# Side-chain edits in a nanobody against a Leptolinea ABM domain protein

The target was an ABM domain-containing protein from Leptolinea.

Target sequence: MFLTTLHGHVSKENRRTLEESFAKKSKHPPEGLLQSFLIHDKQDKSDWQVISVWRSEEAYNEAKSSGLADTYEALFLEAGSQPERRHYDVQERFMRI

Starting nanobody, numbered sequentially along the chain: QVKLEESGGGSVQTGGSLRLTCAASGRTSSIFYIGWFRQAPGKEREFVSGIYFRIGYIGYADSVKGRFTISRDNAKNTVDLQMNSLKPEDTAIYYCAALGYDPNSKYGRSKAYWGQGTQVTVSS

In silico complex, binder last:
Amino acid sequence: MFLTTLHGHVSKENRRTLEESFAKKSKHPPEGLLQSFLIHDKQDKSDWQVISVWRSEEAYNEAKSSGLADTYEALFLEAGSQPERRHYDVQERFMRI
Amino acid sequence: QVKLEESGGGSVQTGGSLRLTCAASGRTSSIFYIGWFRQAPGKEREFVSGIYFRIGYIGYADSVKGRFTISRDNAKNTVDLQMNSLKPEDTAIYYCAALGYDPNSKYGRSKAYWGQGTQVTVSS
């Protein structure tokens, strides 16, 4: 399991653009993408992220090499933000079933 | 290092057409997206249209759908914006922007590159 995040500051005027672009992009997910979450900070409504859960780092690298892994990266640019992407190895996990 | 140059701006009457070209040079192999943005006086820069290179996905702002068409020419290494049925509300400085992988980031962080802009003026 491998996680990626996109983070950006999005003005009030551009939030609808971000949400609509996310919905459109999510109709054609790359192979190996299991889930994505479009979230914002509850106290700072301008602080937004996309969190993506990949089957594996290999699946993410395959999607990246074909240009699919960056499907969401332009969402923040299109919403007037400068995106920052980070990658995470999952060290520990708990799931309540 | 990526350099973007816009061309094709100018003045036109309402209902007219213009074609903008974004030419990319330098380390363009890392670029995966080019978009067009515009900024009218006293307004924030807004998204107009964008294209993802590998998957071919194309997006348009609602205000330009059906009037503007974005296209890529791999042979010329350009992205064009065909603007038809122009309105006075389309008057702005138009910028192209590219997203590419930052060569100094081992985790694949993107970097945004911007052109200097080209003026589009639509008179009534």
């Amino acid at each position: 399991m491998f996680l990626t995040t996109l983070h950006g500051h999005v003005s009030k005027e551009n939030r609808r653009t971000l949400e609509e672009s996310f919905a459109k992009k999510s109709k054609h997910p790359p192979e190996g993408l299991l889930q994505s979450f479009l979230i914002h900070d509850k106290q700072d409504k301008s602080d937004w992220q996309v969190i993506s859960v990949w089957r594996s780092e290999e699946a993410y690298n395959e999607a990246k090499s074909s240009g699919l892994a960056d499907t969401y990266e332009a969402l923040f640019l299109e919403a007037g933000s400068q995106p920052e992407r980070r990658h995470y190895d999952v060290q520990e996990r708990f799931m309540r079933i | 290092q990526v350099k973007l140059e816009e061309s094709g701006g100018g003045s036109v009457q309402t209902g007219g057409s213009l074609r903008l070209t974004c030419a990319a040079s330098g380390r363009t192999s890392s670029i995966f997206y080019i978009g067009w943005f515009r900024q009218a006086p006293g307004k924030e820069r807004e998204f107009v249209s964008g294209i993802y290179f590998r998957i071919g996905y194309i997006g348009y702002a609602d205000s330009v759908k059906g009037r503007f068409t974005i296209s890529r020419d791999n042979a010329k290494n350009t992205v064009d914006l065909q603007m038809n049925s122009l309105k006075p509300e389309d008057t702005a400085i138009y910028y192209c922007a590219a997203l590419g992988y930052d060569p100094n980031s081992k985790y694949g962080r993107s970097k945004a590159y911007w052109g200097q802009g080209t003026q589009v003026t639509v008179s009534s």

All structures here were computed rather than measured, so every effect on binding is a prediction.

1. The candidate carrying G108L in CDR3 was predicted to bind about as well as its parent, the starting nanobody. The glycine had only grazed the target's R85 and H87, whereas the leucine lay against the target's K64. Leucine offers a greasy surface to the hydrocarbon stem of a lysine, but that contact brought no apparent net benefit, and the edit was not kept.

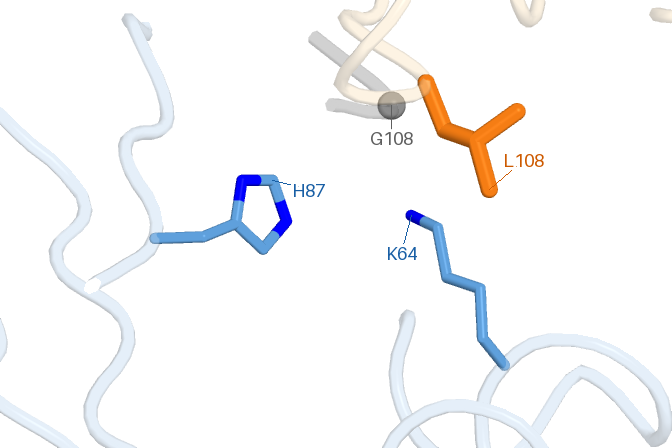
G108L near the target's K64 and H87, with the old side chain in gray, the new one in orange and target residues in blue. These views use one predicted model apiece and draw its polar contacts as dashes; the text follows the consensus of the predictions, so the two can differ.

2. With R54K in CDR2, predicted binding was essentially unchanged. Arginine and lysine are both long and positively charged, and each rested against the target's S66 and G67. This contact apparently did not depend on the particular shape of the arginine tip. The parent was retained.

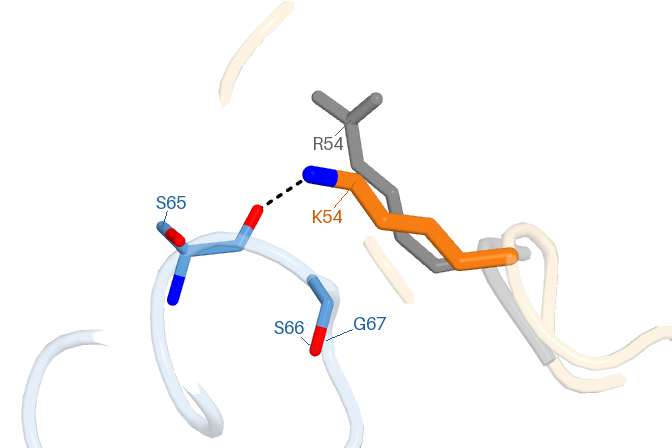
R54K beside the target's S65, S66 and G67.

3. The CDR2 edit Y52F gave a candidate that was predicted to bind worse, and it was discarded. The tyrosine had lain against the target's helical residues K25, T71 and A74. Phenylalanine lacks only the hydroxyl, which suggests that this polar group mattered. The candidate could not be placed reliably on the target, however, so its contacts could not confirm the idea.

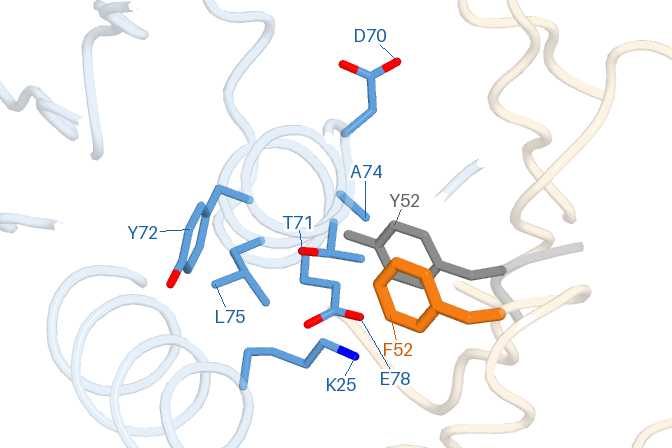
Y52F with the target's K25, D70, T71, Y72, A74, L75 and E78.

4. R54F was predicted to bind much like the parent. Where the arginine had touched the target's S66 and G67, the ring met G67, L68 and T71, while the binder's neighboring I55 lost its contact with the target's L68. One set of contacts seems to have been traded for another of similar worth, with no need for a positive charge in this parent. Arginine stayed.

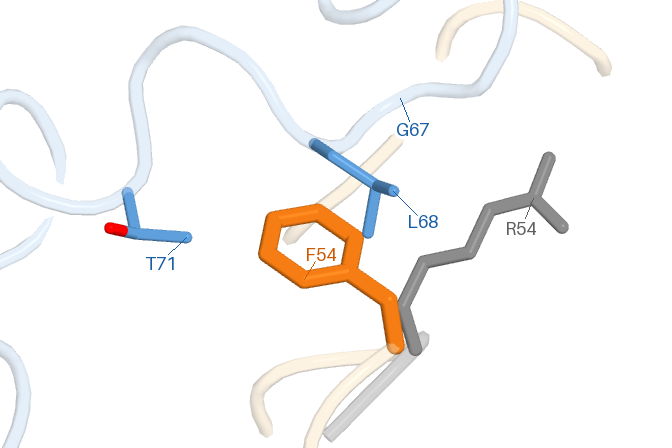
R54F near the target's G67, L68 and T71, with the old binder laid onto the new pose.

5. A candidate with R109N in CDR3 was predicted to bind better and became the parent. The arginine had placed its positive charge close to the target's R86. The neutral asparagine instead lay against the target's R85 and hydrogen-bonded to its backbone, and the binder's Y107 gained contacts with the target's R85 and R86. Relief of charge repulsion probably helped, as did a short amide suited to pairing with the backbone of a strand.

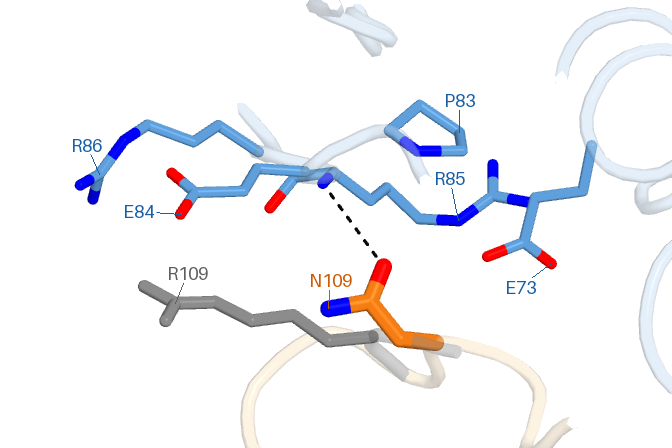
R109N with the target's E73, P83, E84, R85 and R86.

6. The CDR3 edit Y101F made no appreciable difference to predicted binding. In the new parent, the tyrosine touched the target's K64, G67 and D70 and formed hydrogen bonds to the backbone of K64 and G67. Phenylalanine kept only the contact with K64. The lost bonds seem to have been worth little, perhaps because water could satisfy the same groups. The edit was not carried forward.

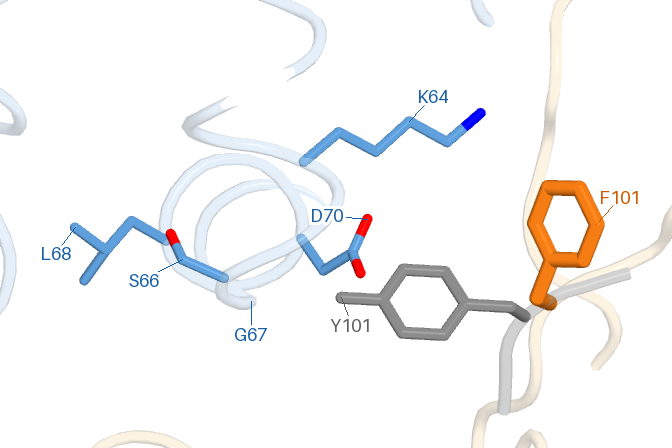
Y101F near the target's K64, S66, G67, L68 and D70.

7. S105R, also in CDR3, was predicted to bind better, and this candidate replaced the parent. The serine had made no consistent contact, whereas the arginine hydrogen-bonded through its backbone to the target's K64. The binder's K106 did likewise, its Y107 gained a hydrogen bond to the target's E57, and its Y101 met the target's S65. Contacts between binder I55, Y101 and Y107 and target L68, G67 and R85, respectively, were lost. Since the arginine side chain had no evident partner, the gain may have come from a resettling of the loop.

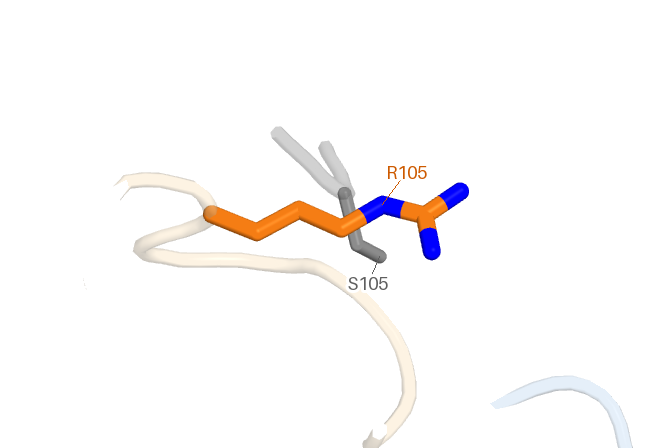
S105R, with no target residue close enough to be drawn.

8. The candidate bearing S110I in CDR3 was predicted to bind worse and was set aside. The serine had hydrogen-bonded to the target's D70 and E73, with its backbone also bonding to E73. Isoleucine lay against the target's E73, P83 and R85 but made none of these bonds. Elsewhere, the binder's Y52 and R54 lost hydrogen bonds, although framework E44 gained some. A small hydroxyl probably suited this acidic spot better than a branched hydrocarbon.

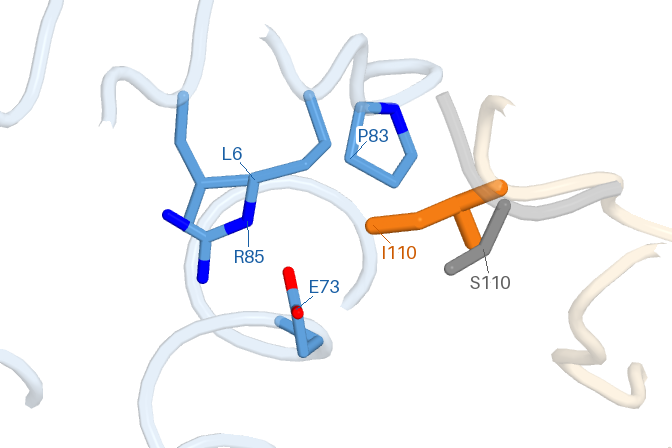
S110I near the target's L6, E73, P83 and R85, with the old binder laid onto the new pose.

9. N109H was also predicted to bind worse, so asparagine was retained. In this parent it hydrogen-bonded to the target's E73 and to the backbone of P83 and R85. Histidine preserved only the bond to R85, and the binder's Y52 exchanged its hydrogen bond to the target's E78 for one to the backbone of T71. The bulkier ring apparently could not reproduce the geometry of the amide.

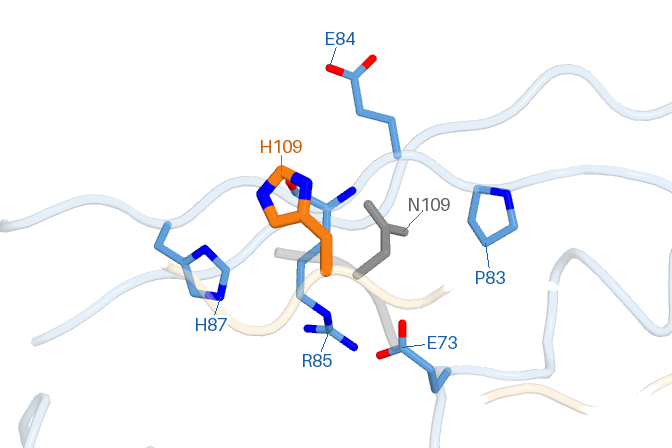
N109H with the target's E73, P83, E84, R85 and H87.

10. With Y101M, the nanobody was predicted to bind worse than its parent, which was kept. The tyrosine had rested against the target's K64 and S65, whereas methionine only brushed K64 and D70. The binder's Y107 also lost its close packing with the target's E57. Given that phenylalanine had been tolerated in an earlier parent, the useful feature at position 101 was probably the flat, rigid ring.

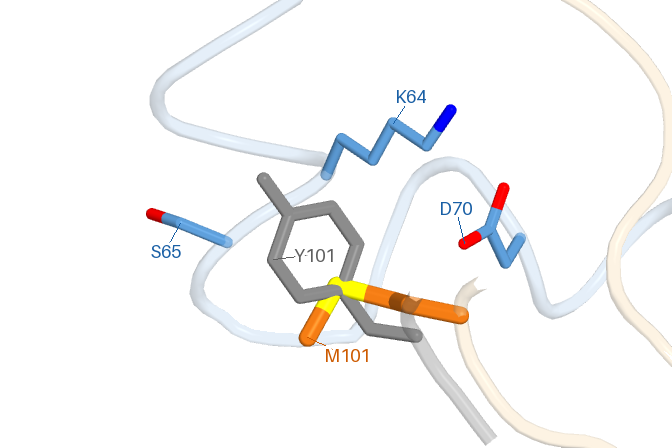
Y101M beside the target's K64, S65 and D70.

11. The R54Q candidate was predicted to bind worse and was dropped. Glutamine kept the arginine's contacts with the target's S66 and L68 but not the hydrogen bond to the S66 backbone present in this parent. That loss may have contributed. Lysine and phenylalanine had been tolerated earlier without such a bond, though, so the contacts did not fully explain the result.

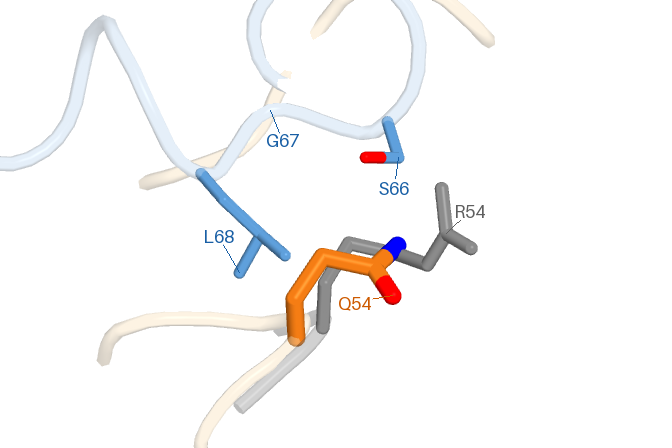
R54Q near the target's S66, G67 and L68.

12. Y33I in CDR1 gave a candidate predicted to bind worse, and it was not kept. The tyrosine had covered the target's A74, L77 and E78 and hydrogen-bonded to E78. Isoleucine reached only A74, and the nanobody shifted on the target. New salt bridges, from binder R54 to target D70 and from binder R105 to target E84, came with losses at the binder's F32, Y52 and R54. The tyrosine's reach and hydroxyl probably helped hold the nanobody in place along this helix.

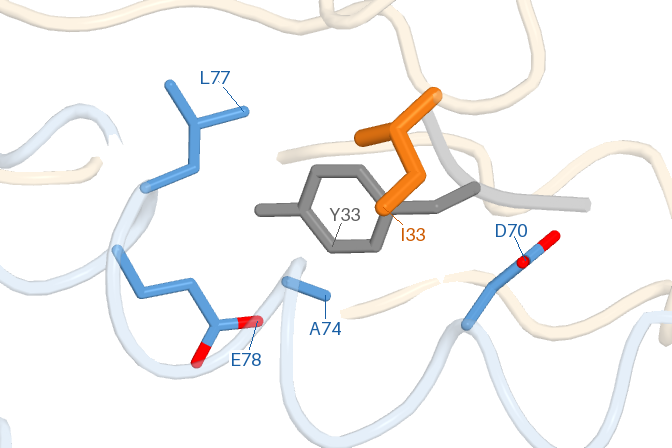
Y33I with the target's D70, A74, L77 and E78.

13. For Y33K, predicted binding was far worse, and tyrosine again stayed. Lysine might in principle have paired with the target's E78, but no dependable arrangement of the complex emerged, leaving its contacts unknown. Together with the isoleucine result, this suggested that neither a hydrocarbon nor a complementary charge could replace a ring that both covered the target's A74 and L77 and bonded to E78.

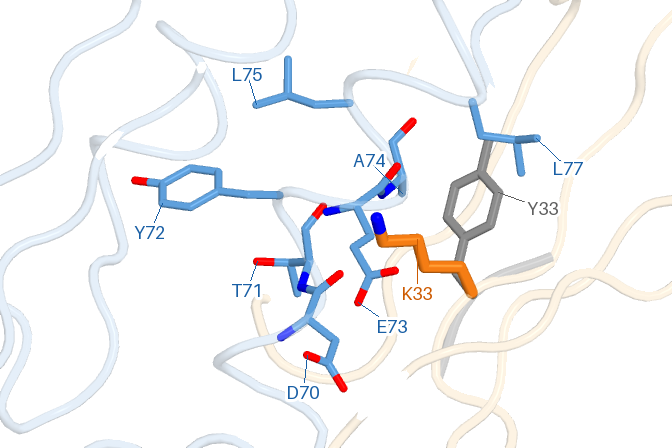
Y33K near the target's D70, T71, Y72, E73, A74, L75 and L77, with the variant laid onto the earlier design's pose.

14. N109D was predicted to bind worse, leaving the parent in place. Aspartate hydrogen-bonded to the target's H87 but gave up the asparagine's bonds to E73 and the backbone of P83 and R85. The binder's R105 and S110 also lost bonds to the target's K64 and D70, respectively. Aspartate matches asparagine in size, but its side chain normally cannot donate a hydrogen bond, and its charge was probably unwelcome near the target's E73.

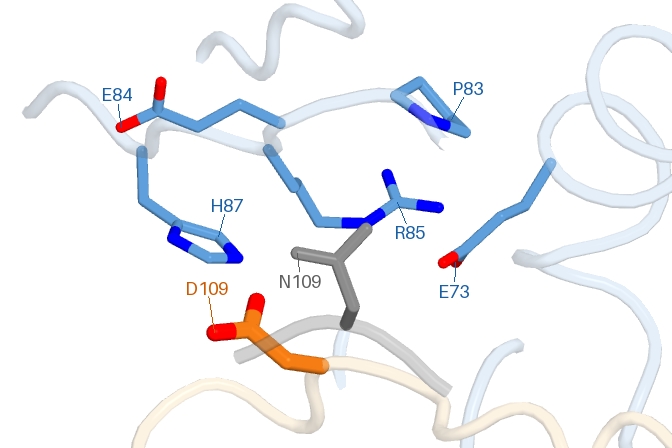
N109D with the target's E73, P83, E84, R85 and H87.

15. The candidate with Y107A in CDR3 was predicted to bind worse and was not carried forward. The tyrosine had lain against the target's E57 and H87, bonding to E57 through its side chain and to H87 through its backbone. Alanine made no lasting contact. Despite some new contacts elsewhere, the backbone bonds from binder R105 and K106 to target K64 also disappeared, suggesting that the large ring had helped brace this part of the loop.

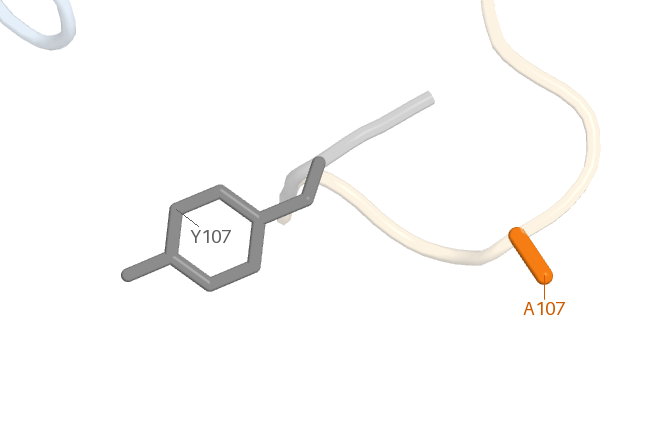
Y107A, with the old binder laid onto the new pose and no target residue close enough to be drawn.

16. With N109Y, the candidate was predicted to bind worse, and the parent stood. The ring lay against the target's R85 but made none of the asparagine's hydrogen bonds, and the binder's F32, Y52 and Y101 each lost an interaction. Arginine, histidine, aspartate and tyrosine had now all compared poorly with asparagine, consistent with a site that favored a small, neutral group able to donate and accept hydrogen bonds.

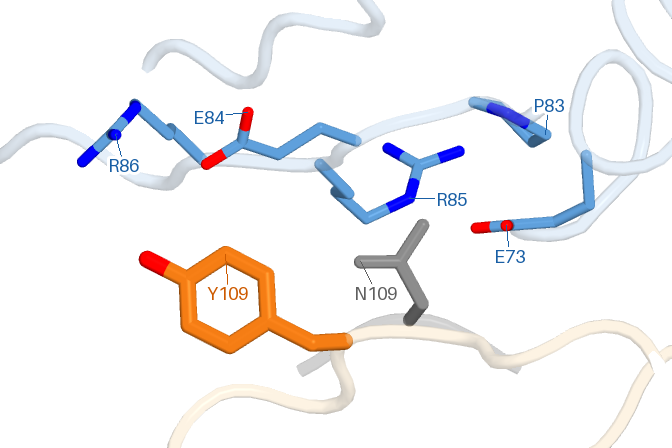
N109Y with the target's E73, P83, E84, R85 and R86.

17. Y107M was predicted to bind worse and was discarded. Methionine preserved the backbone hydrogen bond to the target's H87 but lost the tyrosine's packing against E57 and H87 and its bond to E57. The binder's R105 again lost its backbone bond to the target's K64. As with alanine, the missing ring and hydroxyl were the likely cause, although their separate contributions were not tested.

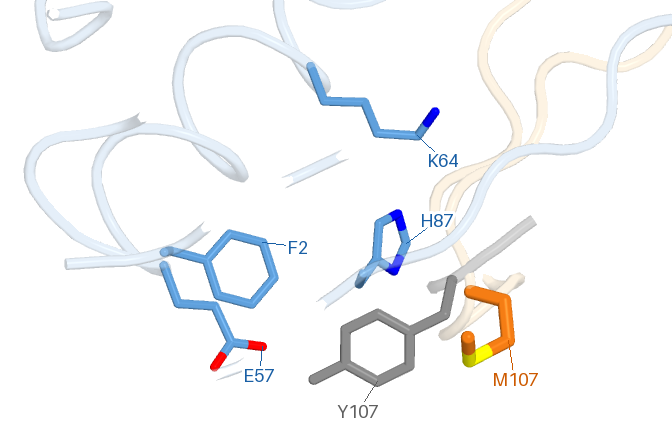
Y107M near the target's F2, E57, K64 and H87.

18. The CDR3 edit A112Y produced a candidate predicted to bind far better, and it was kept. The alanine had scarcely reached the target's Q82. Tyrosine lay against the target's E73, L77 and Q82 and hydrogen-bonded to E73. It probably filled unused space between the helix and the nearby loop, supplying a ring for the nonpolar leucine and a hydroxyl for the glutamate.

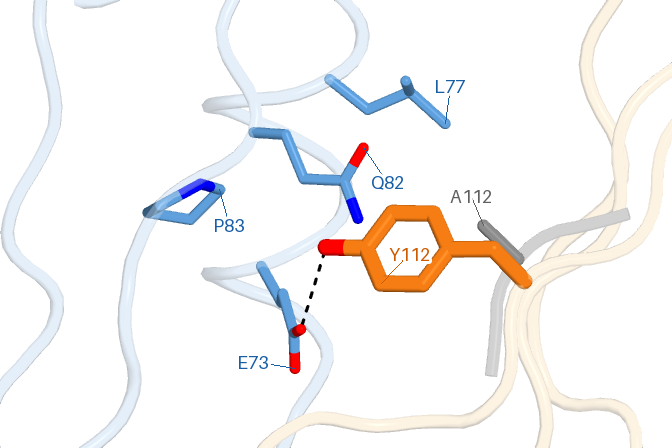
A112Y with the target's E73, L77, Q82 and P83.

The best design overall carried S105R, R109N and A112Y, all in CDR3. It was predicted to bind far better than the starting nanobody, and its interface was modeled with confidence.

Final sequence: QVKLEESGGGSVQTGGSLRLTCAASGRTSSIFYIGWFRQAPGKEREFVSGIYFRIGYIGYADSVKGRFTISRDNAKNTVDLQMNSLKPEDTAIYYCAALGYDPNRKYGNSKYYWGQGTQVTVSS

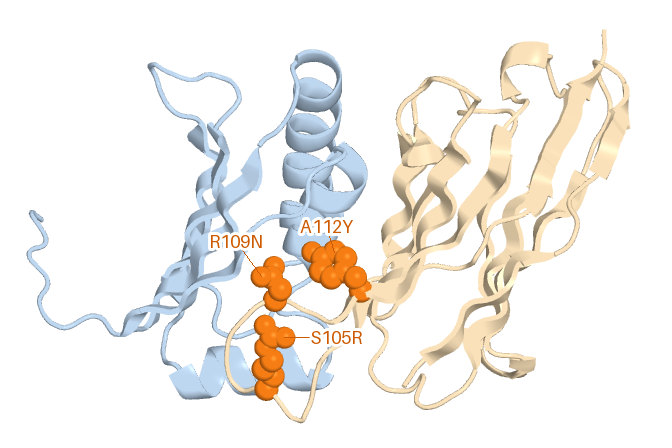
The whole final complex, with the target in pale blue, the binder in pale orange and the side chains that differ from the start as orange spheres.

The predictions favored a binder that covered the target's helix from T71 to E78 with aromatic rings and supplied hydrogen bond donors to its glutamates. Tyrosine served both purposes, with binder Y33 and Y52 bonding to target E78 and binder Y112 to target E73. The binder's F32, F37, F47, L99 and W114 added nonpolar contact along this stretch, although none was edited.

Around the target's E73 and the backbone of P83 and R85, the favored side chains were small, neutral and polar, namely asparagine at binder position 109 and serine at 110. Toward the target's E57, K64 and H87, the predictions favored tyrosine at binder position 107 and an aromatic ring at 101. Arginine at 105 was preferred to serine, possibly through its effect on the loop. Binder position 108 tolerated leucine, and 54 tolerated lysine or phenylalanine, but not glutamine in a later parent.

The predictions argued against replacing the rings at binder positions 33, 101 and 107 with non-aromatic side chains, removing the hydroxyl at 52, and putting a branched hydrocarbon at 110. At 109 they disfavored both bulk and charge, whether positive beside the target's R86 or negative beside its E73.